The binder covers a patch of a bacterial CoA-binding domain-containing protein made up of two helical stretches, the edge of a strand and the loops beside them. This surface mixes hydrophobic side chains with polar and charged ones.

Target sequence: MSQERVVIIGASDNPERYSHRALLLLRKHGHEVVPVHPKLAEIEGVPVVTDAGLVTGPVDTVTMYVGAAISSGLQEKIIAMKPKRVIFNPGAENAILEDALQKAGIACEEACTLVLLNTGQF

Starting binder, an 82-residue minibinder: SRRIRRRLRRFVERKIDKILDKLDKRYGRMSRRKRRRIKRRLMRYFDDQYDDALRARRRGPKAIEEWLSPLFYYGKLLYKNN

On the target, Tyr18 and Arg21 lie in one helical stretch, and Leu114, Val115, Leu116, Asn118 and Thr119 in the other. Glu110 is on the strand, while Glu16, Pro90, Glu93, Ala111, Cys112 and Gln121 are in loops. The binder faces them with its second and third helices, and all substitutions are in the binder. Every structure and effect on binding described here comes from a prediction model, not a laboratory test.

## Design 1: Y73Q

Binder Tyr73, on helix 3, rests against target Pro90, Glu110 and Ala111 and hydrogen bonds to Glu93. Glutamine here brings a large predicted loss, and the binder can no longer be placed reliably. An amide can hydrogen bond, but probably cannot replace the ring's broad packing surface.

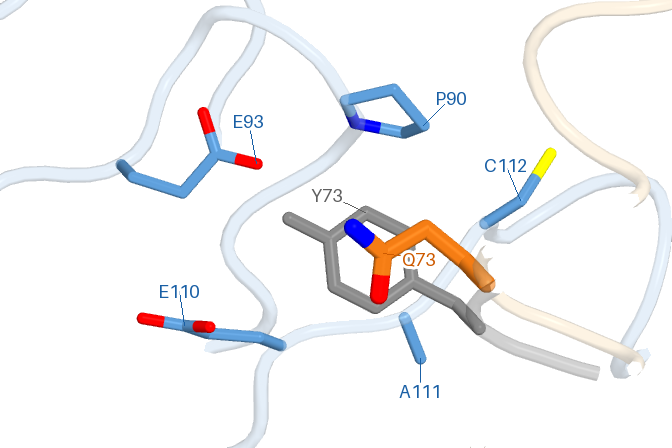
Y73Q near target Pro90, Glu93 and Ala111, with the old side chain gray, the new one orange and target residues blue. Only one of the repeated predictions is pictured each time, with dashes for its possible hydrogen bonds; the description keeps to bonds found in a majority of the models.

## Design 2: S69T

Ser69, also on helix 3, only grazes target Pro90. The substitution is computed to be favorable, making this the running best. Threonine sits against Pro90, plausibly helped by its extra methyl. Other contacts shift too: binder Tyr45 trades packing on target Val115 for packing and a hydrogen bond with Asn118.

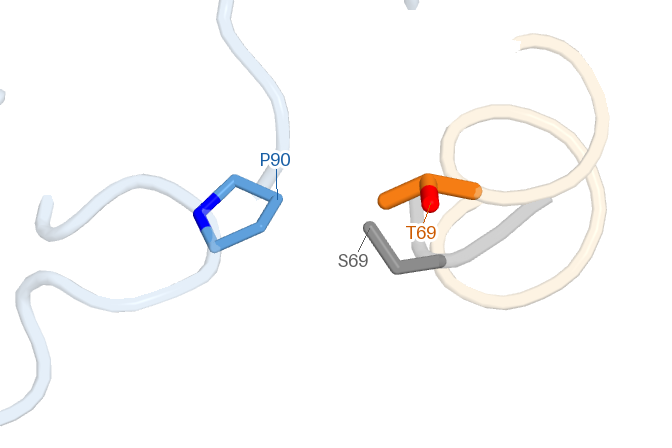
S69T beside target Pro90.

## Design 3: L77I

Leu77, further along helix 3, leans on target Gln121. With isoleucine, predicted affinity decreases sharply. The new side chain merely brushes Gln121 and Leu116. Since the two residues are isomers, shape is the likely issue: isoleucine branches closer to the backbone.

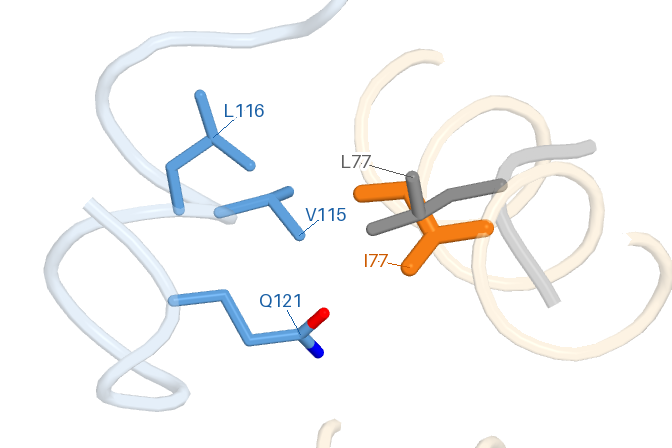
L77I with target Val115, Leu116 and Gln121.

## Design 4: Q49L/Y73V

Gln49, on helix 2, lies against target Asn118, while Tyr73 contacts Pro90 and Cys112 and hydrogen bonds to Glu93. The pair is computed to be strongly unfavorable, with no dependable binding arrangement. Both positions lose their polar groups and valine is much smaller than tyrosine, so either could be responsible.

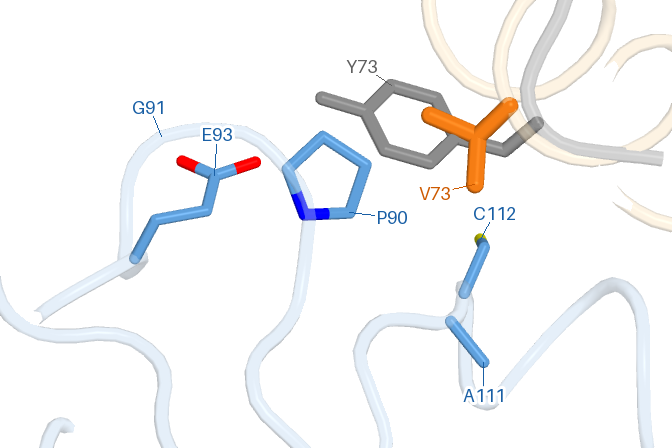
Y73V near target Pro90, Glu93 and Cys112.

## Design 5: Y27F/W67F

Tyr27, on helix 1, has no lasting contact with the target, and Trp67, on helix 3, just skims target Tyr18. Predicted affinity is essentially unchanged. The phenylalanines are equally peripheral, which probably explains the tolerance. Neither is kept.

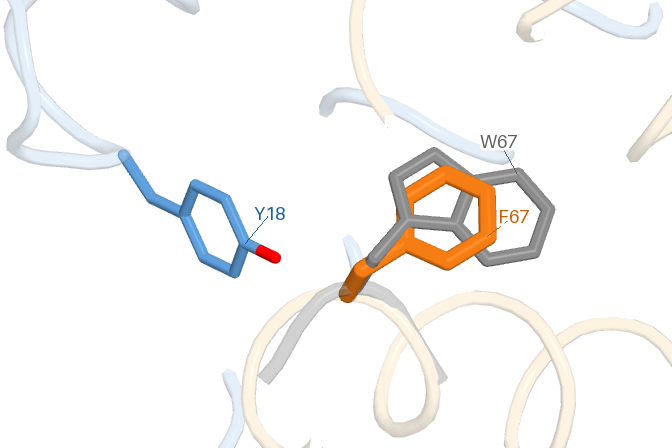
W67F beside target Tyr18.

## Design 6: Y73L

Leucine replaces the tyrosine that sits on target Pro90 and Cys112 and bonds to Glu93. The result is a predicted loss. Leucine packs against Pro90, Glu110 and Ala111 but cannot hydrogen bond to Glu93, and binder Tyr45 loses its hold on target Asn118. Hydrophobic contact alone seems to do only part of tyrosine's job.

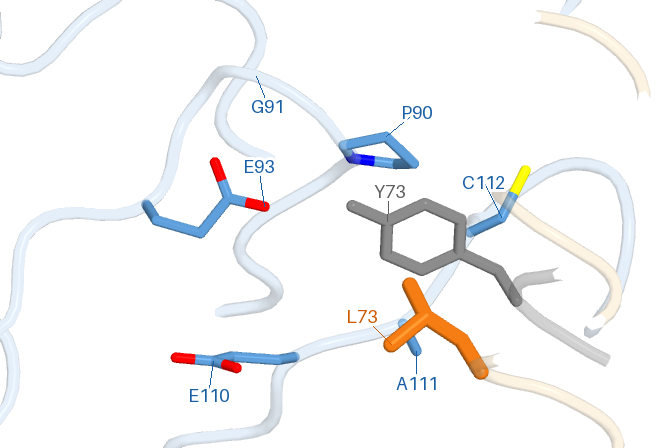
Y73L among target Pro90, Glu93, Glu110 and Ala111.

## Design 7: Y45T/L77P

Tyr45, on helix 2, hydrogen bonds to target Asn118 and packs against it and Thr119; Leu77 meets Gln121. Predicted affinity decreases steeply, and the binder's position becomes uncertain. Threonine lacks tyrosine's reach and proline tends to disrupt helices, but their effects cannot be separated here.

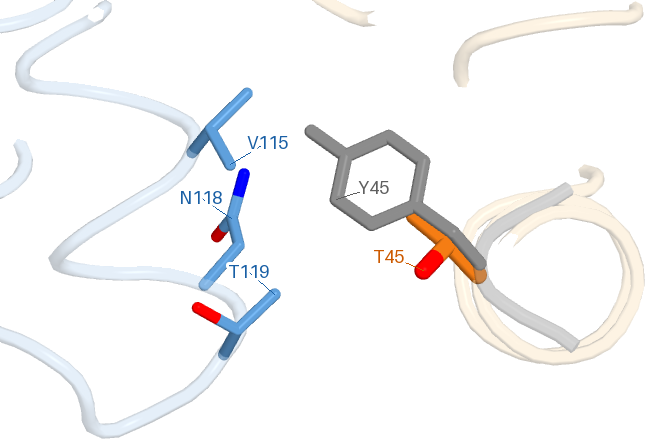
Y45T, laid onto the earlier design's pose, with target Val115, Asn118 and Thr119.

## Design 8: P70M

Pro70, on helix 3, touches target Tyr18. Methionine gives a large predicted gain and becomes part of the running best. It retains the Tyr18 contact and extends to Cys112 and Leu114, so a longer side chain likely bridges the target's two helical stretches. Removing proline may also steady the binder's helix.

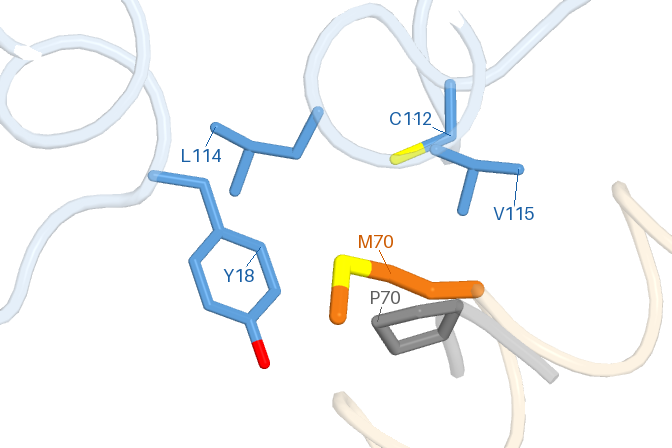
P70M with target Tyr18, Cys112, Leu114 and Val115.

## Design 9: E66R

Glu66, on helix 3, lies against target Tyr18. Reversing its charge is computed to be about neutral, and the running best stays. Arginine makes only glancing contact with Tyr18, suggesting that this side chain contributes little.

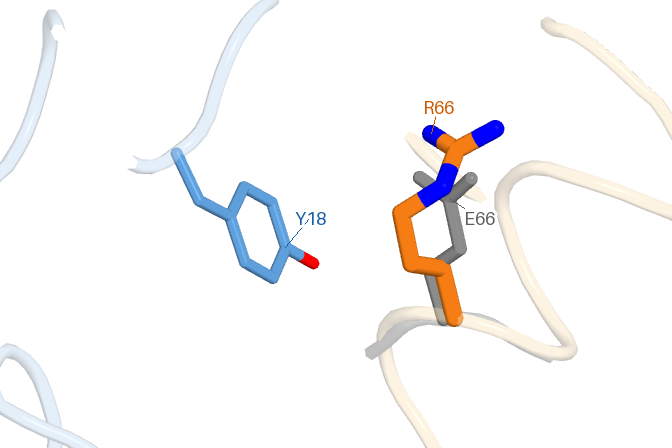
E66R beside target Tyr18.

## Design 10: L77T

In the running best, Leu77 only lightly contacts target Leu116 and Gln121. Predicted affinity decreases with threonine, which grazes Ala111 and Gln121. Such faint contacts explain little, though threonine shares isoleucine's early branching, which may suit this helical position poorly.

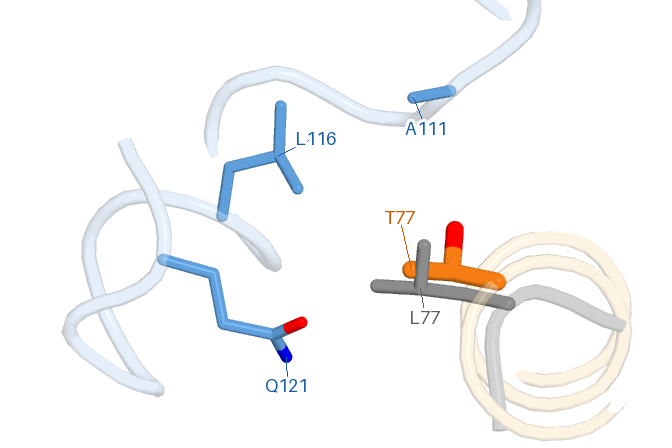
L77T near target Ala111, Leu116 and Gln121.

## Design 11: Y73L/K76F

Tyr73 covers target Pro90, Glu110 and Ala111 and bonds to Glu93, while nearby binder Lys76 forms a salt bridge with Glu110. Replacing both causes a large predicted loss, with no reliable placement of the binder. Y73L alone was unfavorable in an earlier background, and stripping a second target glutamate of its partner may compound that.

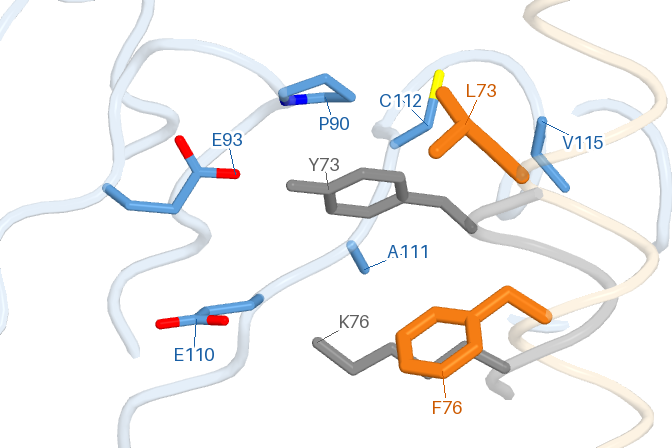
Y73L/K76F with target Pro90, Glu93, Glu110 and Ala111.

## Design 12: T69Y

Thr69 rests on target Pro90. Tyrosine leaves predicted affinity about level, so threonine stays. The ring keeps the Pro90 contact and adds a hydrogen bond to Glu93. That glutamate already has binder Tyr73 as a partner, so a second donor may add little.

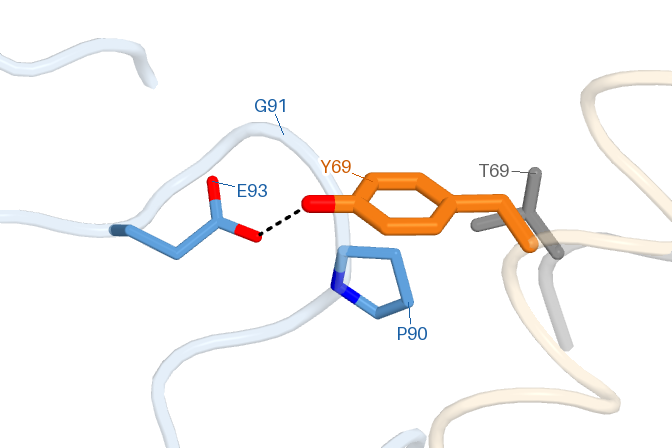
T69Y near target Pro90, Gly91 and Glu93.

## Design 13: Y45M

Tyr45 spans target Val115, Asn118 and Thr119 and hydrogen bonds to Asn118. Methionine is computed to be highly unfavorable. It makes no persistent target contact, and on helix 3 the bond from binder Tyr73 to target Glu93 and the salt bridge from binder Lys76 to target Glu110 both disappear. The rigid ring and its hydroxyl probably help position the whole binder.

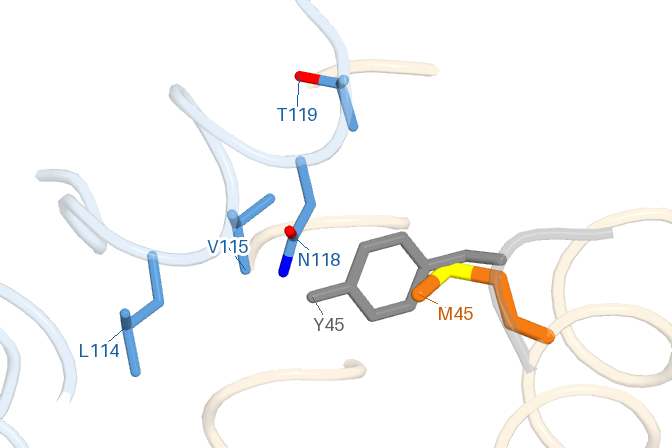
Y45M with target Val115, Asn118 and Thr119.

## Design 14: R59A/Y73L

Arg59, on helix 2, lies against target Glu16; Tyr73 contacts Pro90, Glu110, Ala111 and Glu93. Together the substitutions produce a large predicted loss. Alanine no longer engages the target, and leucine keeps only Pro90 and Ala111. Losing the Glu93 bond likely contributes, and the share due to R59A is unresolved.

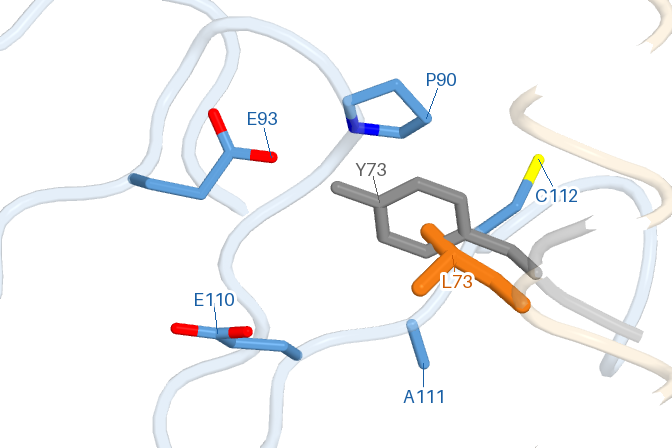
Y73L with target Pro90, Glu93 and Ala111.

## Design 15: Q49E

Gln49 sits against target Asn118. Glutamate, almost identical in shape, is computed to be unfavorable. It still packs against Asn118, so the contacts offer no clear explanation. A neutral amide may simply be easier to shield from water than a carboxylate.

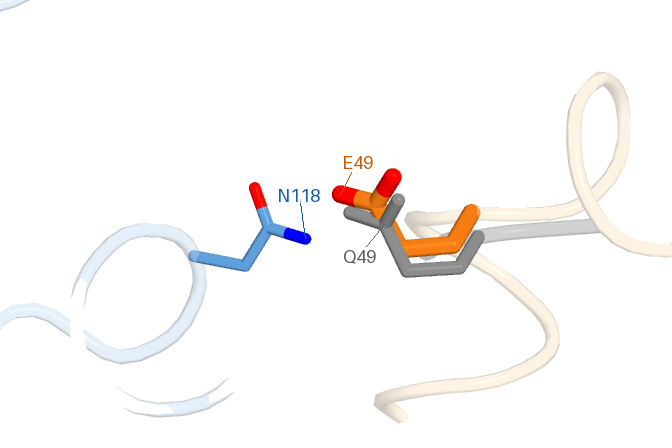
Q49E beside target Asn118.

## Design 16: M70E/N81Q

Met70 contacts target Tyr18, Cys112 and Leu114, and Asn81, near the end of helix 3, just reaches Gln121. Predicted affinity increases, and both substitutions enter the running best. Glu70 packs against Tyr18 and Val115, hydrogen bonds to Tyr18 and forms a salt bridge with Arg21. The longer Gln81 hydrogen bonds to Gln121, and binder Arg55 no longer sits near the like-charged target Arg21. Better polar pairing is the likely reason, though neither substitution can be credited alone.

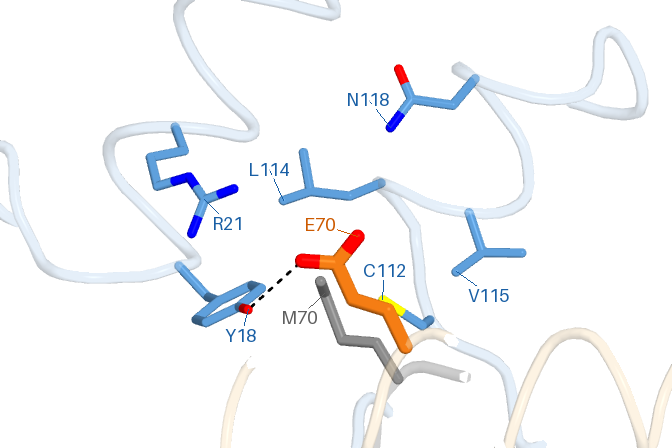
M70E with target Tyr18, Arg21 and Val115.

## Design 17: Q49T

Gln49 now hydrogen bonds to target Asn118 as well as packing against it. Threonine leads to a large predicted loss. The packing survives but the bond does not, probably because threonine is too short. Binder Glu70 also loses its bond to target Tyr18, and binder Leu77 its packing on Gln121.

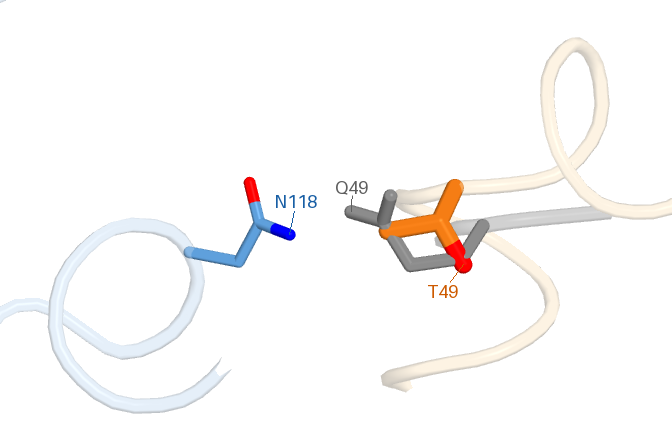
Q49T beside target Asn118.

## Design 18: R59Y/Q81E

Arg59 forms a salt bridge with target Glu16, and Gln81 hydrogen bonds to Gln121. With both replaced, predicted affinity decreases greatly. Tyr59 finds no steady partner, Glu81 hardly meets Gln121, and the salt bridge from binder Asp52 to target Arg21 is lost. Polar pairs break at both ends of the interface, so either substitution could be the cause.

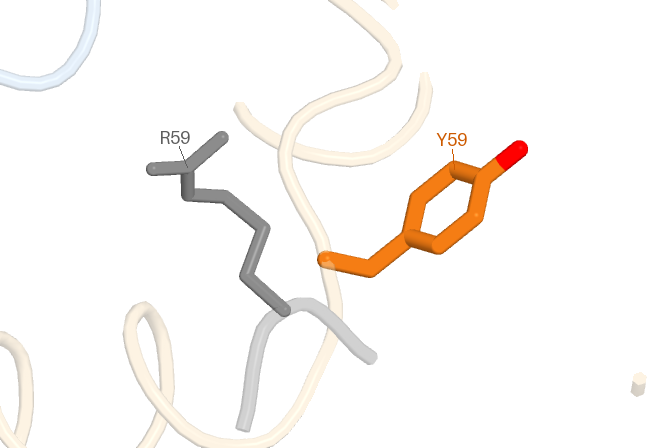
R59Y, with the old binder laid onto the new pose and no target residue close enough to be drawn.

## Design 19: Y73K

Tyr73 lies across target Pro90, Ala111 and Cys112 and bonds to Glu93. Lysine is computed to be very unfavorable, leaving no trustworthy binding arrangement. It could in principle pair with the nearby glutamates, but charge apparently cannot replace a flat ring tipped with a hydroxyl.

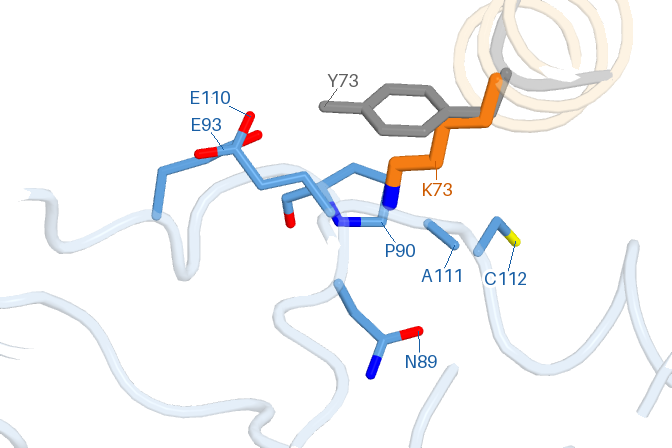
Y73K, laid onto the earlier design's pose, near target Pro90, Glu93, Glu110 and Cys112.

## What this target wants

The best overall is design 16, which differs from the start by S69T/P70E/N81Q. It shows a large predicted gain over the start, and its interface is modelled with confidence.

Final binder: SRRIRRRLRRFVERKIDKILDKLDKRYGRMSRRKRRRIKRRLMRYFDDQYDDALRARRRGPKAIEEWLTELFYYGKLLYKQN

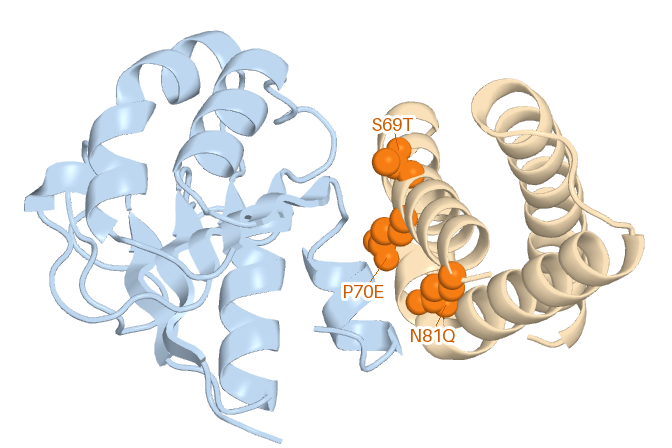
The final complex, with the target pale blue, the binder pale orange and side chains that differ from the start as orange spheres.

The predictions favor two tyrosine anchors on the binder, each combining packing with a hydrogen bond: Tyr73 over target Pro90, Ala111 and Cys112, reaching Glu93, and Tyr45 at target Asn118 and Thr119. They also favor glutamine's long, neutral amide at position 49, facing Asn118, and leucine at 77, facing Gln121.

At binder position 70, they prefer a longer side chain to proline: methionine for packing or, in combination with Gln81, glutamate to engage target Tyr18 and Arg21. Position 69 does better with threonine than serine against target Pro90, and also accepts tyrosine. Positions 27, 66 and 67 tolerate the substitutions tried.

The final model also pairs binder Asp52 with target Arg21 and binder Arg59 with target Glu16, and sets binder Tyr74 on target Val115 and Thr119, though none of these was varied alone. The predictions argue against non-aromatic replacements for either anchor, shortening or charging Gln49, and side chains that branch near the backbone at position 77.